# Minibinder design review: a DUF4258 domain-containing protein

The target is a DUF4258 domain-containing protein from Gammaproteobacteria.

Target sequence: MEKTEPSVISEFPLSIQSAKNLIRDLSENHSTRIKFSKHARERLLERDITLTQVFSVLSSRSSRFFEQPWLTPSGDWAMSLEGIAAGDSIRIPLVLKRLESDPSVLIITVIGL

Starting binder: NRPDRELAAMLDRLEELLDAEDLEESFAQIQRIHRHIARFGARLMSERNLARFKRLLDQFHELLERDHEFGERSQ

The predicted pose of the binder on its target:
Amino acid sequence: MEKTEPSVISEFPLSIQSAKNLIRDLSENHSTRIKFSKHARERLLERDITLTQVFSVLSSRSSRFFEQPWLTPSGDWAMSLEGIAAGDSIRIPLVLKRLESDPSVLIITVIGL
Amino acid sequence: NRPDRELAAMLDRLEELLDAEDLEESFAQIQRIHRHIARFGARLMSERNLARFKRLLDQFHELLERDHEFGERSQ
Repeated sequence: MEKTEPSVISEFPLSIQSAKNLIRDLSENHSTRIKFSKHARERLLERDITLTQVFSVLSSRSSRFFEQPWLTPSGDWAMSLEGIAAGDSIRIPLVLKRLESDPSVLIITVIGL
Repeated sequence: NRPDRELAAMLDRLEELLDAEDLEESFAQIQRIHRHIARFGARLMSERNLARFKRLLDQFHELLERDHEFGERSQ
């Protein structure tokens, strides 16, 4: 439970469950590894979506993949997670980076449904 | 072949979105291209178009890194 570094993933190909587990762990226990693009930060303001809502969707076991994880040629895993937070349906396109060494999430944008 | 011609058109659109620096629509188009390739199989796509997709993904990555880096400096 008290880990100073997140667990890395050496599994290939990345399973849906492993992706959800890592995103939850990062969002709950290593939140500084959840990065937001400038575009995503602008969309949060424009669409009245809060950081709390985003983190709720990232950590929730009820969230589902709108787009399942797939490996890009650059070595990152692209996906889109979708869930409900504070009454809003939210879709979160994201990239999971450096799974085997130094995991982090880059939030590309946030979409209100 | 039709799946490859469709891929070429999708890549043309992706290039336009990247030139416009539209991150949201670029990522959505990338996912559409991925789904297209998964549906028909990479074997039906030309090496030229697959290599082009790889280069455009590299462009997207660079654009995203600049966007992220710029946002950090704005804080």

All structures and outcomes here come from computed predictions rather than measurements.

## Around target Trp70 and Pro73

In round 1, the model suggests that I30V loosens binding relative to the starting binder, which remains the parent sequence, the best design so far. Ile30, on the binder's second helix, rests against target Trp70. Valine is one carbon shorter and may cover that ring less well in these surroundings, but the variant has no reliable bound structure to confirm this.

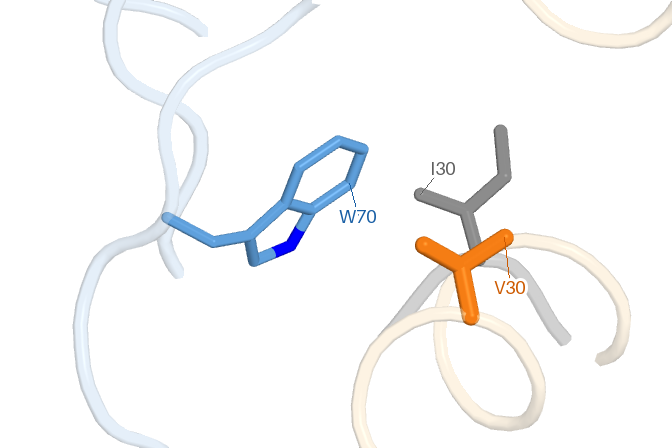
I30V beside target Trp70, with the old side chain gray, the new one orange and the target's residues blue. Each close-up shows one of several predicted models, with close polar atoms joined by dashes; some don't hold up in repeat predictions, and the text doesn't count them.

Round 2's swap, K54W, is worth a look because it is predicted to impair binding. Lys54, on the binder's third helix, lies against Pro73 in a target loop. The variant cannot be placed with confidence and is dropped. A rigid indole may fit beside this loop less easily than a flexible lysine.

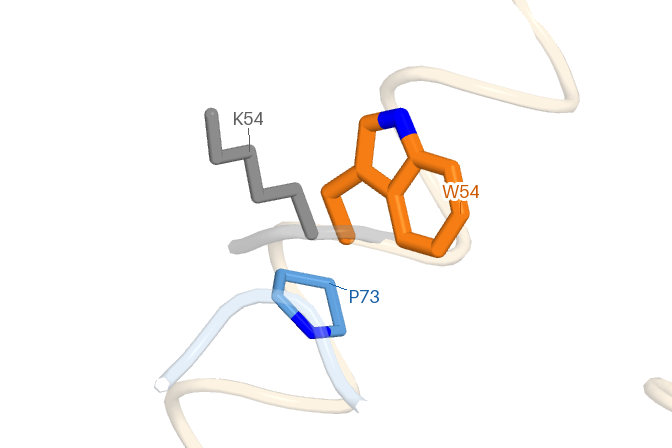
K54W beside target Pro73.

According to the prediction for round 3, the H34M variant binds better than the parent sequence, and it is carried forward. Both side chains lean on target Trp70 from the second helix, though flexible, nonpolar methionine may suit the ring better here. Nearby, binder Phe27 gains contact with target Trp70 and Met79, while binder His68 loses touch with target Lys35.

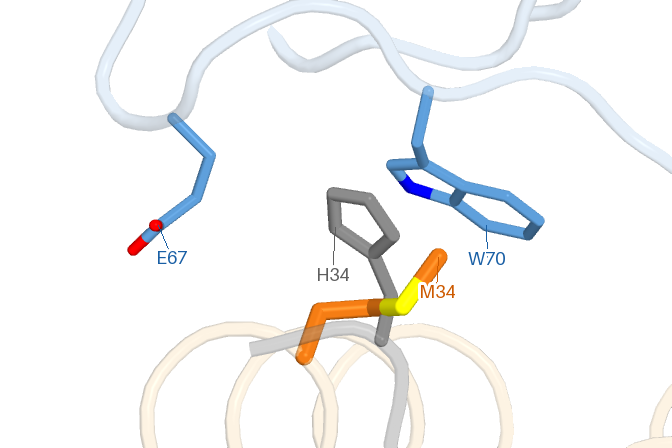
H34M with target Glu67 and Trp70.

## Target Ser37 to His39 and the neighboring strands

With D67M in place in round 4, predicted binding falls sharply. Asp67, on the binder's third helix, hydrogen-bonds to target Ser37 and the backbone of Lys38 and His39, and also rests against Lys38. A short carboxylate suits such a site, since backbone NH groups lie exposed at the start of a helix. Methionine cannot reproduce those bonds, and the variant, which has no dependable pose, is set aside.

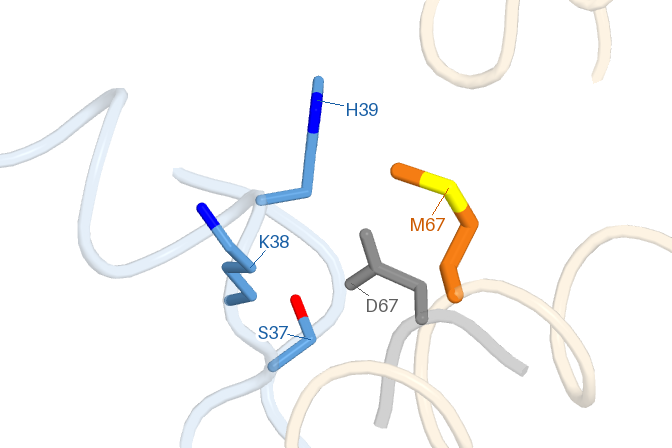
D67M with target Ser37, Lys38 and His39.

Round 5's model suggests that D67L greatly loosens binding, so the parent sequence stands. Leucine resembles aspartate in shape, but its side chain cannot hydrogen-bond to target Ser37, Lys38 or His39. Again no convincing complex emerges, which suggests that the polar group matters more than the shape.

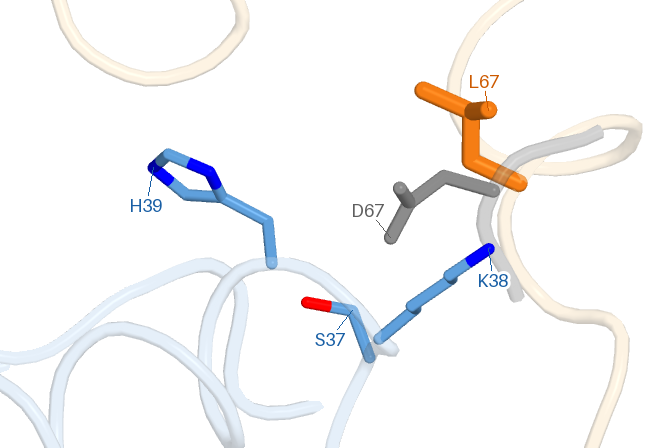
D67L with target Ser37, Lys38 and His39.

L23R/D67P/E72D, in round 6, deserves attention because it severely impairs modeled binding, leaving the pose uncertain. In the parent sequence, Leu23 on the second helix touches target His39, while Glu72 on the third has no lasting partner. Proline removes the hydrogen bonds of binder Asp67 and may distort its helix. That could be enough, but the swaps cannot be separated, and none is kept.

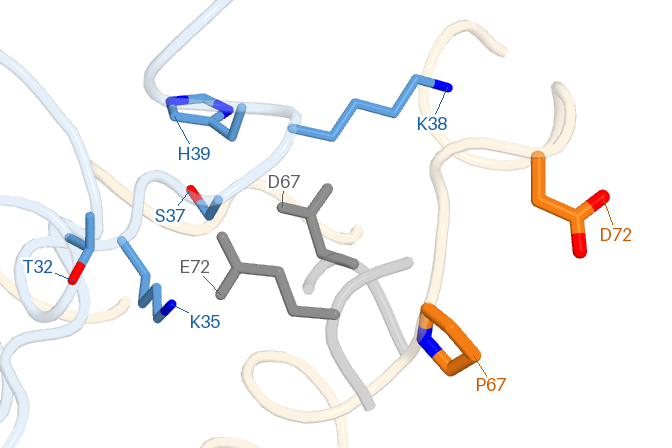
D67P and E72D, laid onto the earlier design's pose, with target Thr32, Lys35, Ser37, Lys38 and His39.

In round 7, the L64F variant is predicted to bind far worse than the parent sequence and is discarded. Leu64, on the binder's third helix, nestles against target Leu106 and Ile108. Phenylalanine is also hydrophobic, so the likely problem is a ring too large or flat for the space, although there is no trustworthy pose to inspect.

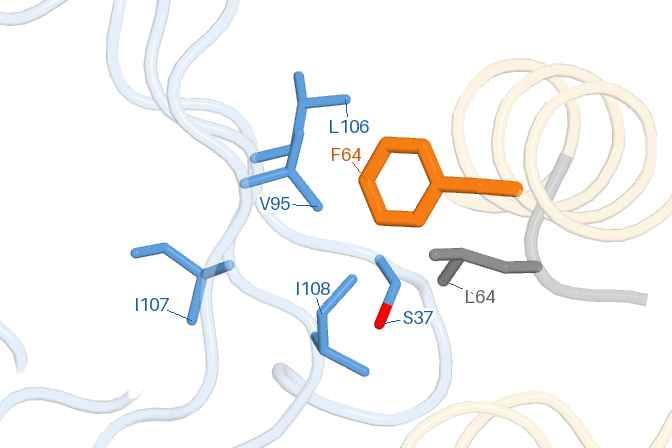
L64F with target Ser37, Val95, Leu106, Ile107 and Ile108.

With F70E in place in round 8, computed binding rises sharply, giving a new parent sequence. Phe70, on the binder's third helix, has no stable target contact going into this round, whereas Glu70 lies against target Lys38. An acid may suit that basic neighbor, but no salt bridge appears, and removing an unpartnered aromatic ring may matter as much or more.

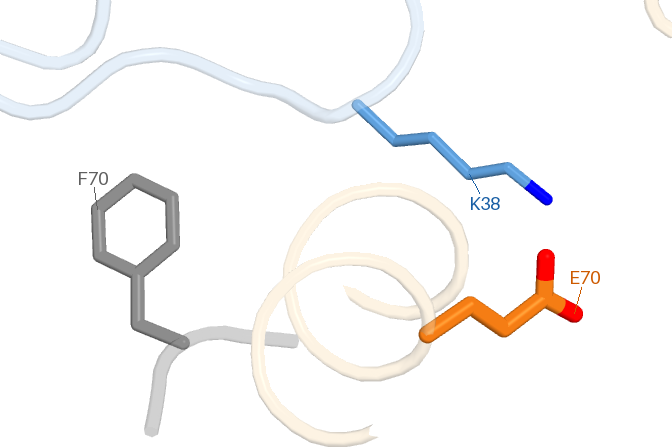
F70E beside target Lys38, with the old binder laid onto the new pose.

For round 9, modeling suggests that I30W/L64F/D67S greatly loosens binding, and the parent sequence is retained. The swaps alter the binder's partners for target Trp70, for Leu106 and Ile108, and for the Lys38 and His39 backbone, and no reliable complex results. Because L64F is so damaging alone, this says little about binder Trp30 or Ser67.

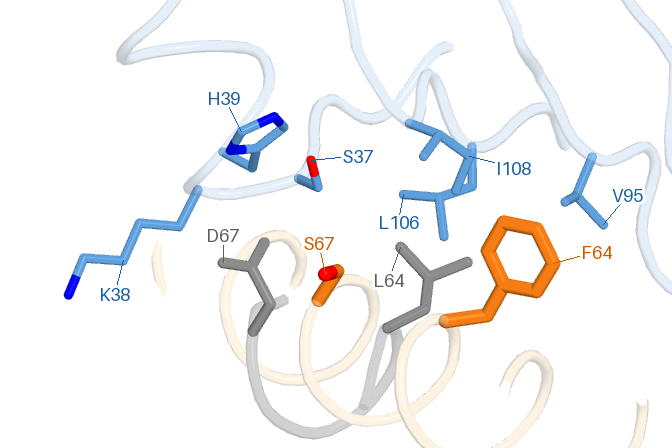
L64F and D67S with target Ser37, Lys38, His39, Val95, Leu106 and Ile108.

Round 10's M34H/H61M/H68I is worth a look because it improves predicted binding, and all three swaps carry forward. On the binder's third helix, His61 only grazes target Ser74, while Met61 settles on Val95. Binder Ile68 keeps the histidine's contact with target Leu106 and adds Lys35, Phe36 and Ser37. Better nonpolar coverage of the target's strands is a plausible reason, though no swap is isolated.

Binder position 34, histidine again, still meets target Trp70. Binder Gln31 moves its hydrogen bond from target Ser80 to Trp70, while binder Phe27 and Leu57 leave that ring. Binder Glu24 gains a salt bridge to target Arg43.

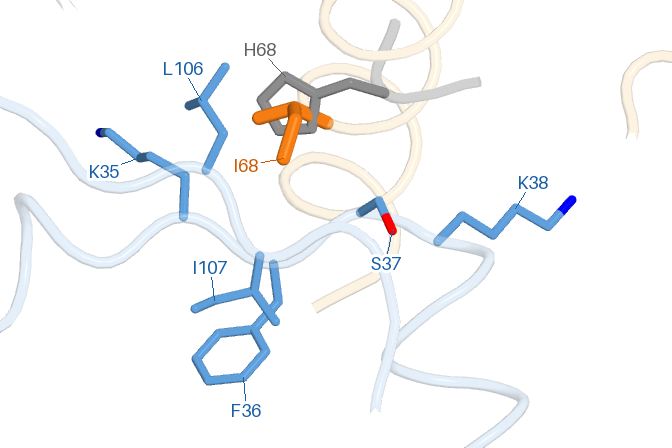
H68I with target Lys35, Phe36, Ser37, Lys38, Leu106 and Ile107.

According to round 11's prediction, the E70Y/G71Y/Q75W variant binds worse than the parent sequence, so it is dropped. Binder Tyr70 loses the glutamate's now faint contact with target Lys38. Binder Tyr71 presses on target Lys38 and Arg41, which glycine only brushes, and hydrogen-bonds to Arg41. At the binder's tail, Trp75 touches that arginine just as glutamine does. The contacts do not explain the decline.

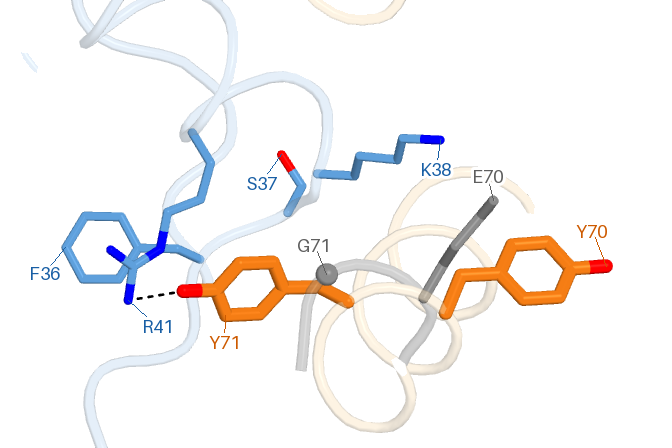
G71Y and E70Y with target Phe36, Ser37, Lys38 and Arg41.

## The target's strand and loop from Trp70 to Ser74

With I30A/Q31T/L57W in place in round 12, predicted binding rises, and this becomes the parent sequence. Leu57, on the binder's third helix, touches only target Thr72. Trp57 spreads across target Trp70, Thr72, Pro73, Ser74 and Val95, with hydrogen bonds to Thr72 and Ser74.

Meanwhile binder Ala30 hardly reaches target Trp70, and binder Thr31 gives up that ring but stays against target Glu67. Binder Asp58 loses its hydrogen bond to target Ser74, and binder Ile68 its contact with target Phe36. The smaller side chains may make room for the indole, which would explain why shortening position 30 is acceptable here but costly in round 1. Still, the gain belongs to the combination.

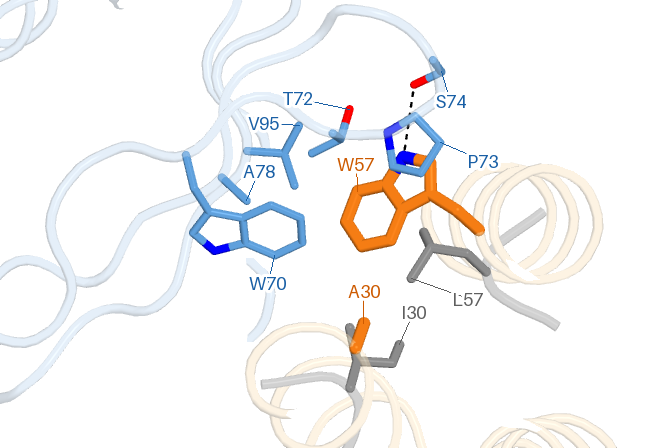
L57W and I30A with target Trp70, Thr72, Pro73, Ser74, Ala78 and Val95.

## The binder's ends and the interface rim

The modeled complex in round 13 suggests that N1S does not appreciably change binding. Neither asparagine nor serine makes a lasting target contact from the binder's N-terminal loop, and the parent sequence keeps Asn1.

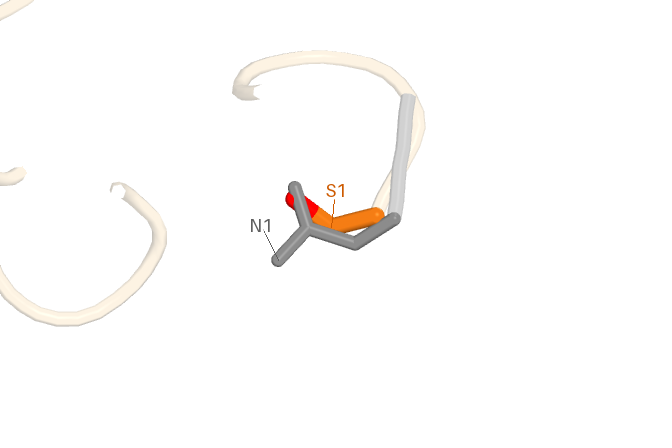
N1S, with no target residue close enough to be drawn.

E70R, in round 14, merits a look because it hardly moves predicted binding despite reversing a charge. Binder Glu70 only skims target Lys38, and Arg70 finds no regular partner. Glutamate stays, but its charge seems dispensable. The gain in round 8 may therefore reflect a preference for polar over aromatic side chains here, which is also compatible with round 11.

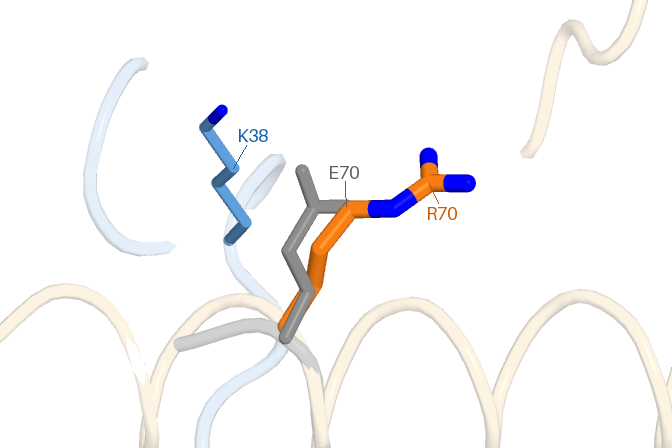
E70R near target Lys38.

In round 15, the T31V/K54A/E65Y variant is predicted to bind much like the parent sequence and is not adopted. Binder Val31 adds target Trp70 to the existing Glu67 contact, while binder Ala54 nearly loses target Pro73. On the third helix, binder Tyr65 trades the glutamate's salt bridge to target Lys97 for a hydrogen bond, and lies along Lys97 and Leu106. These changes may be individually small or may cancel.

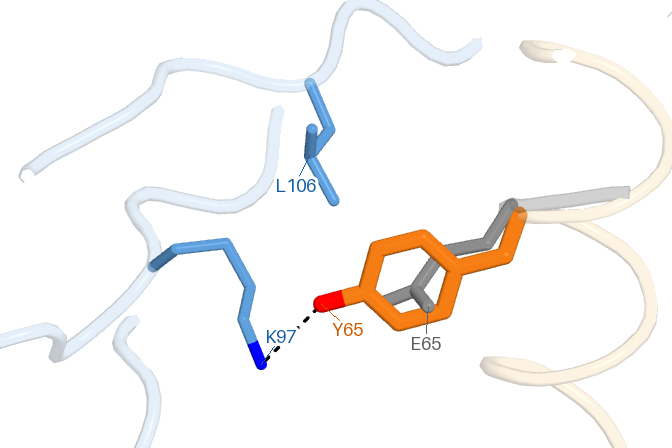
E65Y with target Lys97 and Leu106.

## Across the target's strands, from Glu67 to Leu106

With A30G/T31P/K54A in place in round 16, computed binding stays about level, and the parent sequence stands. Binder Gly30, like alanine, scarcely meets target Trp70, and binder Pro31 touches both that ring and Glu67. Binder Ala54 only brushes target Pro73. Binder Phe27 gains target Leu94, while binder Trp57 loses its hydrogen bonds and its contact with target Val95, so these may be dispensable. Glycine and proline usually destabilize helices, a reason for caution even so.

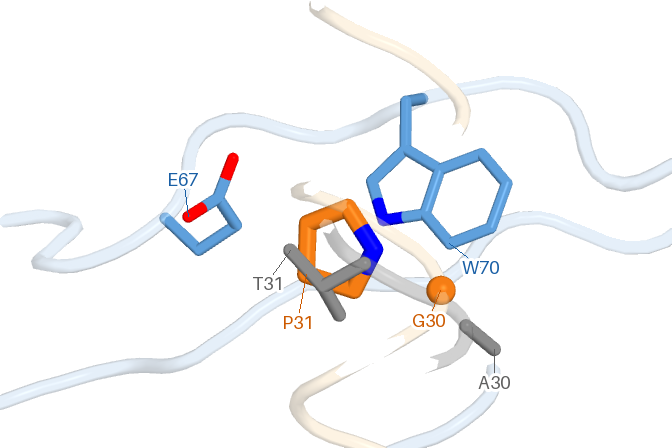
T31P and A30G with target Glu67 and Trp70.

Round 17's modeled complex suggests that E65Y alone leaves binding essentially unchanged. The salt bridge to target Lys97 again gives way to a hydrogen bond and packing against Lys97 and Leu106. With the swap isolated, this looks like an even trade, and the binder keeps Glu65.

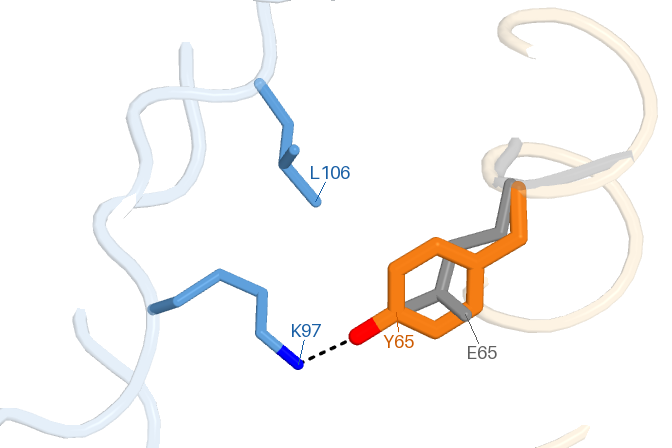
E65Y beside target Lys97 and Leu106.

F27R/W57Y/I68E, in round 18, is worth examining because it impairs predicted binding, and it is not kept. Binder Arg27 forms a salt bridge to target Glu67 and retains Pro93 and Ile108, but loses Ala78, while binder Arg35 loses its own bridge to that glutamate. Binder Tyr57 covers target Thr72 to Ser74 without the tryptophan's hydrogen bonds or its reach to Trp70 and Val95.

Binder Glu68 keeps the isoleucine's contacts and adds target Phe36, and binder Phe53 and Phe60 lose target Trp70 and Ile108, respectively. Thinner packing and charges beside nonpolar surface are plausible causes, but no single swap can be blamed.

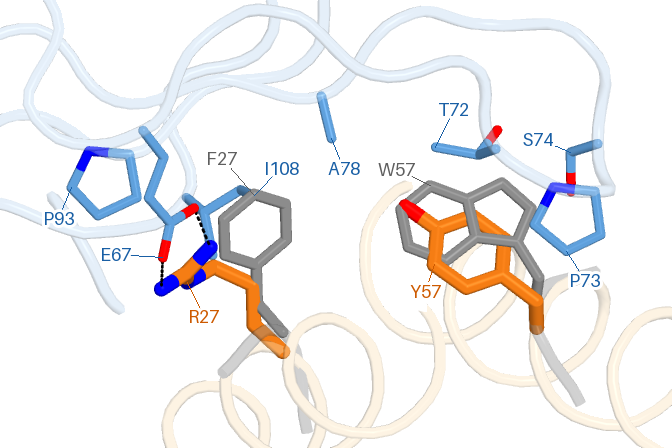
W57Y and F27R with target Glu67, Thr72, Pro73, Ser74, Ala78, Pro93 and Ile108.

## The interface as a whole

The best design in the series comes from round 12. It differs from the start by I30A/Q31T/L57W/H61M/H68I/F70E and is predicted to bind far better, with a confidently modeled interface.

Final binder: NRPDRELAAMLDRLEELLDAEDLEESFAQATRIHRHIARFGARLMSERNLARFKRLWDQFMELLERDIEEGERSQ

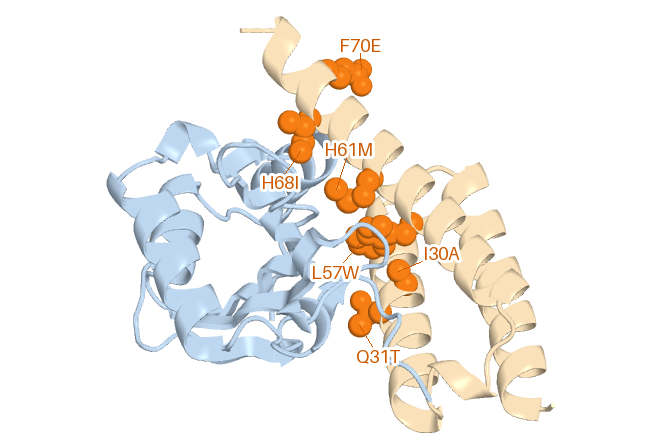
The final complex, with the target pale blue, the binder pale orange and side chains that differ from the start as orange spheres.

The predictions favor two helices that lay nonpolar side chains across the target's strands, with a polar anchor at one side. The clearest evidence supports binder Asp67 against the backbone of target Lys38 and His39, and binder Leu64 against target Leu106 and Ile108. Combined swaps support binder Phe27 over target Ala78, Pro93 and Ile108, binder Met61 on target Val95, and binder Ile68 by target Lys35 and Leu106. They also favor a broad Trp57 on the target's Trp70 to Ser74 segment, accompanied by small residues at binder positions 30 and 31.

Around this core, binder Glu24, Arg35, Glu65 and Glu72 pair with target Arg43, Glu67, Lys97 and Lys35, respectively, although tyrosine does about as well at 65. Binder position 34 accepts histidine or methionine, with methionine ahead in the only direct comparison, and position 70 appears to prefer a polar residue of either charge. On the binder, the predictions argue against nonpolar replacements for Asp67, phenylalanine at 64, tryptophan at 54, a cluster of aromatics at the C-terminus, and trimming Ile30 on its own.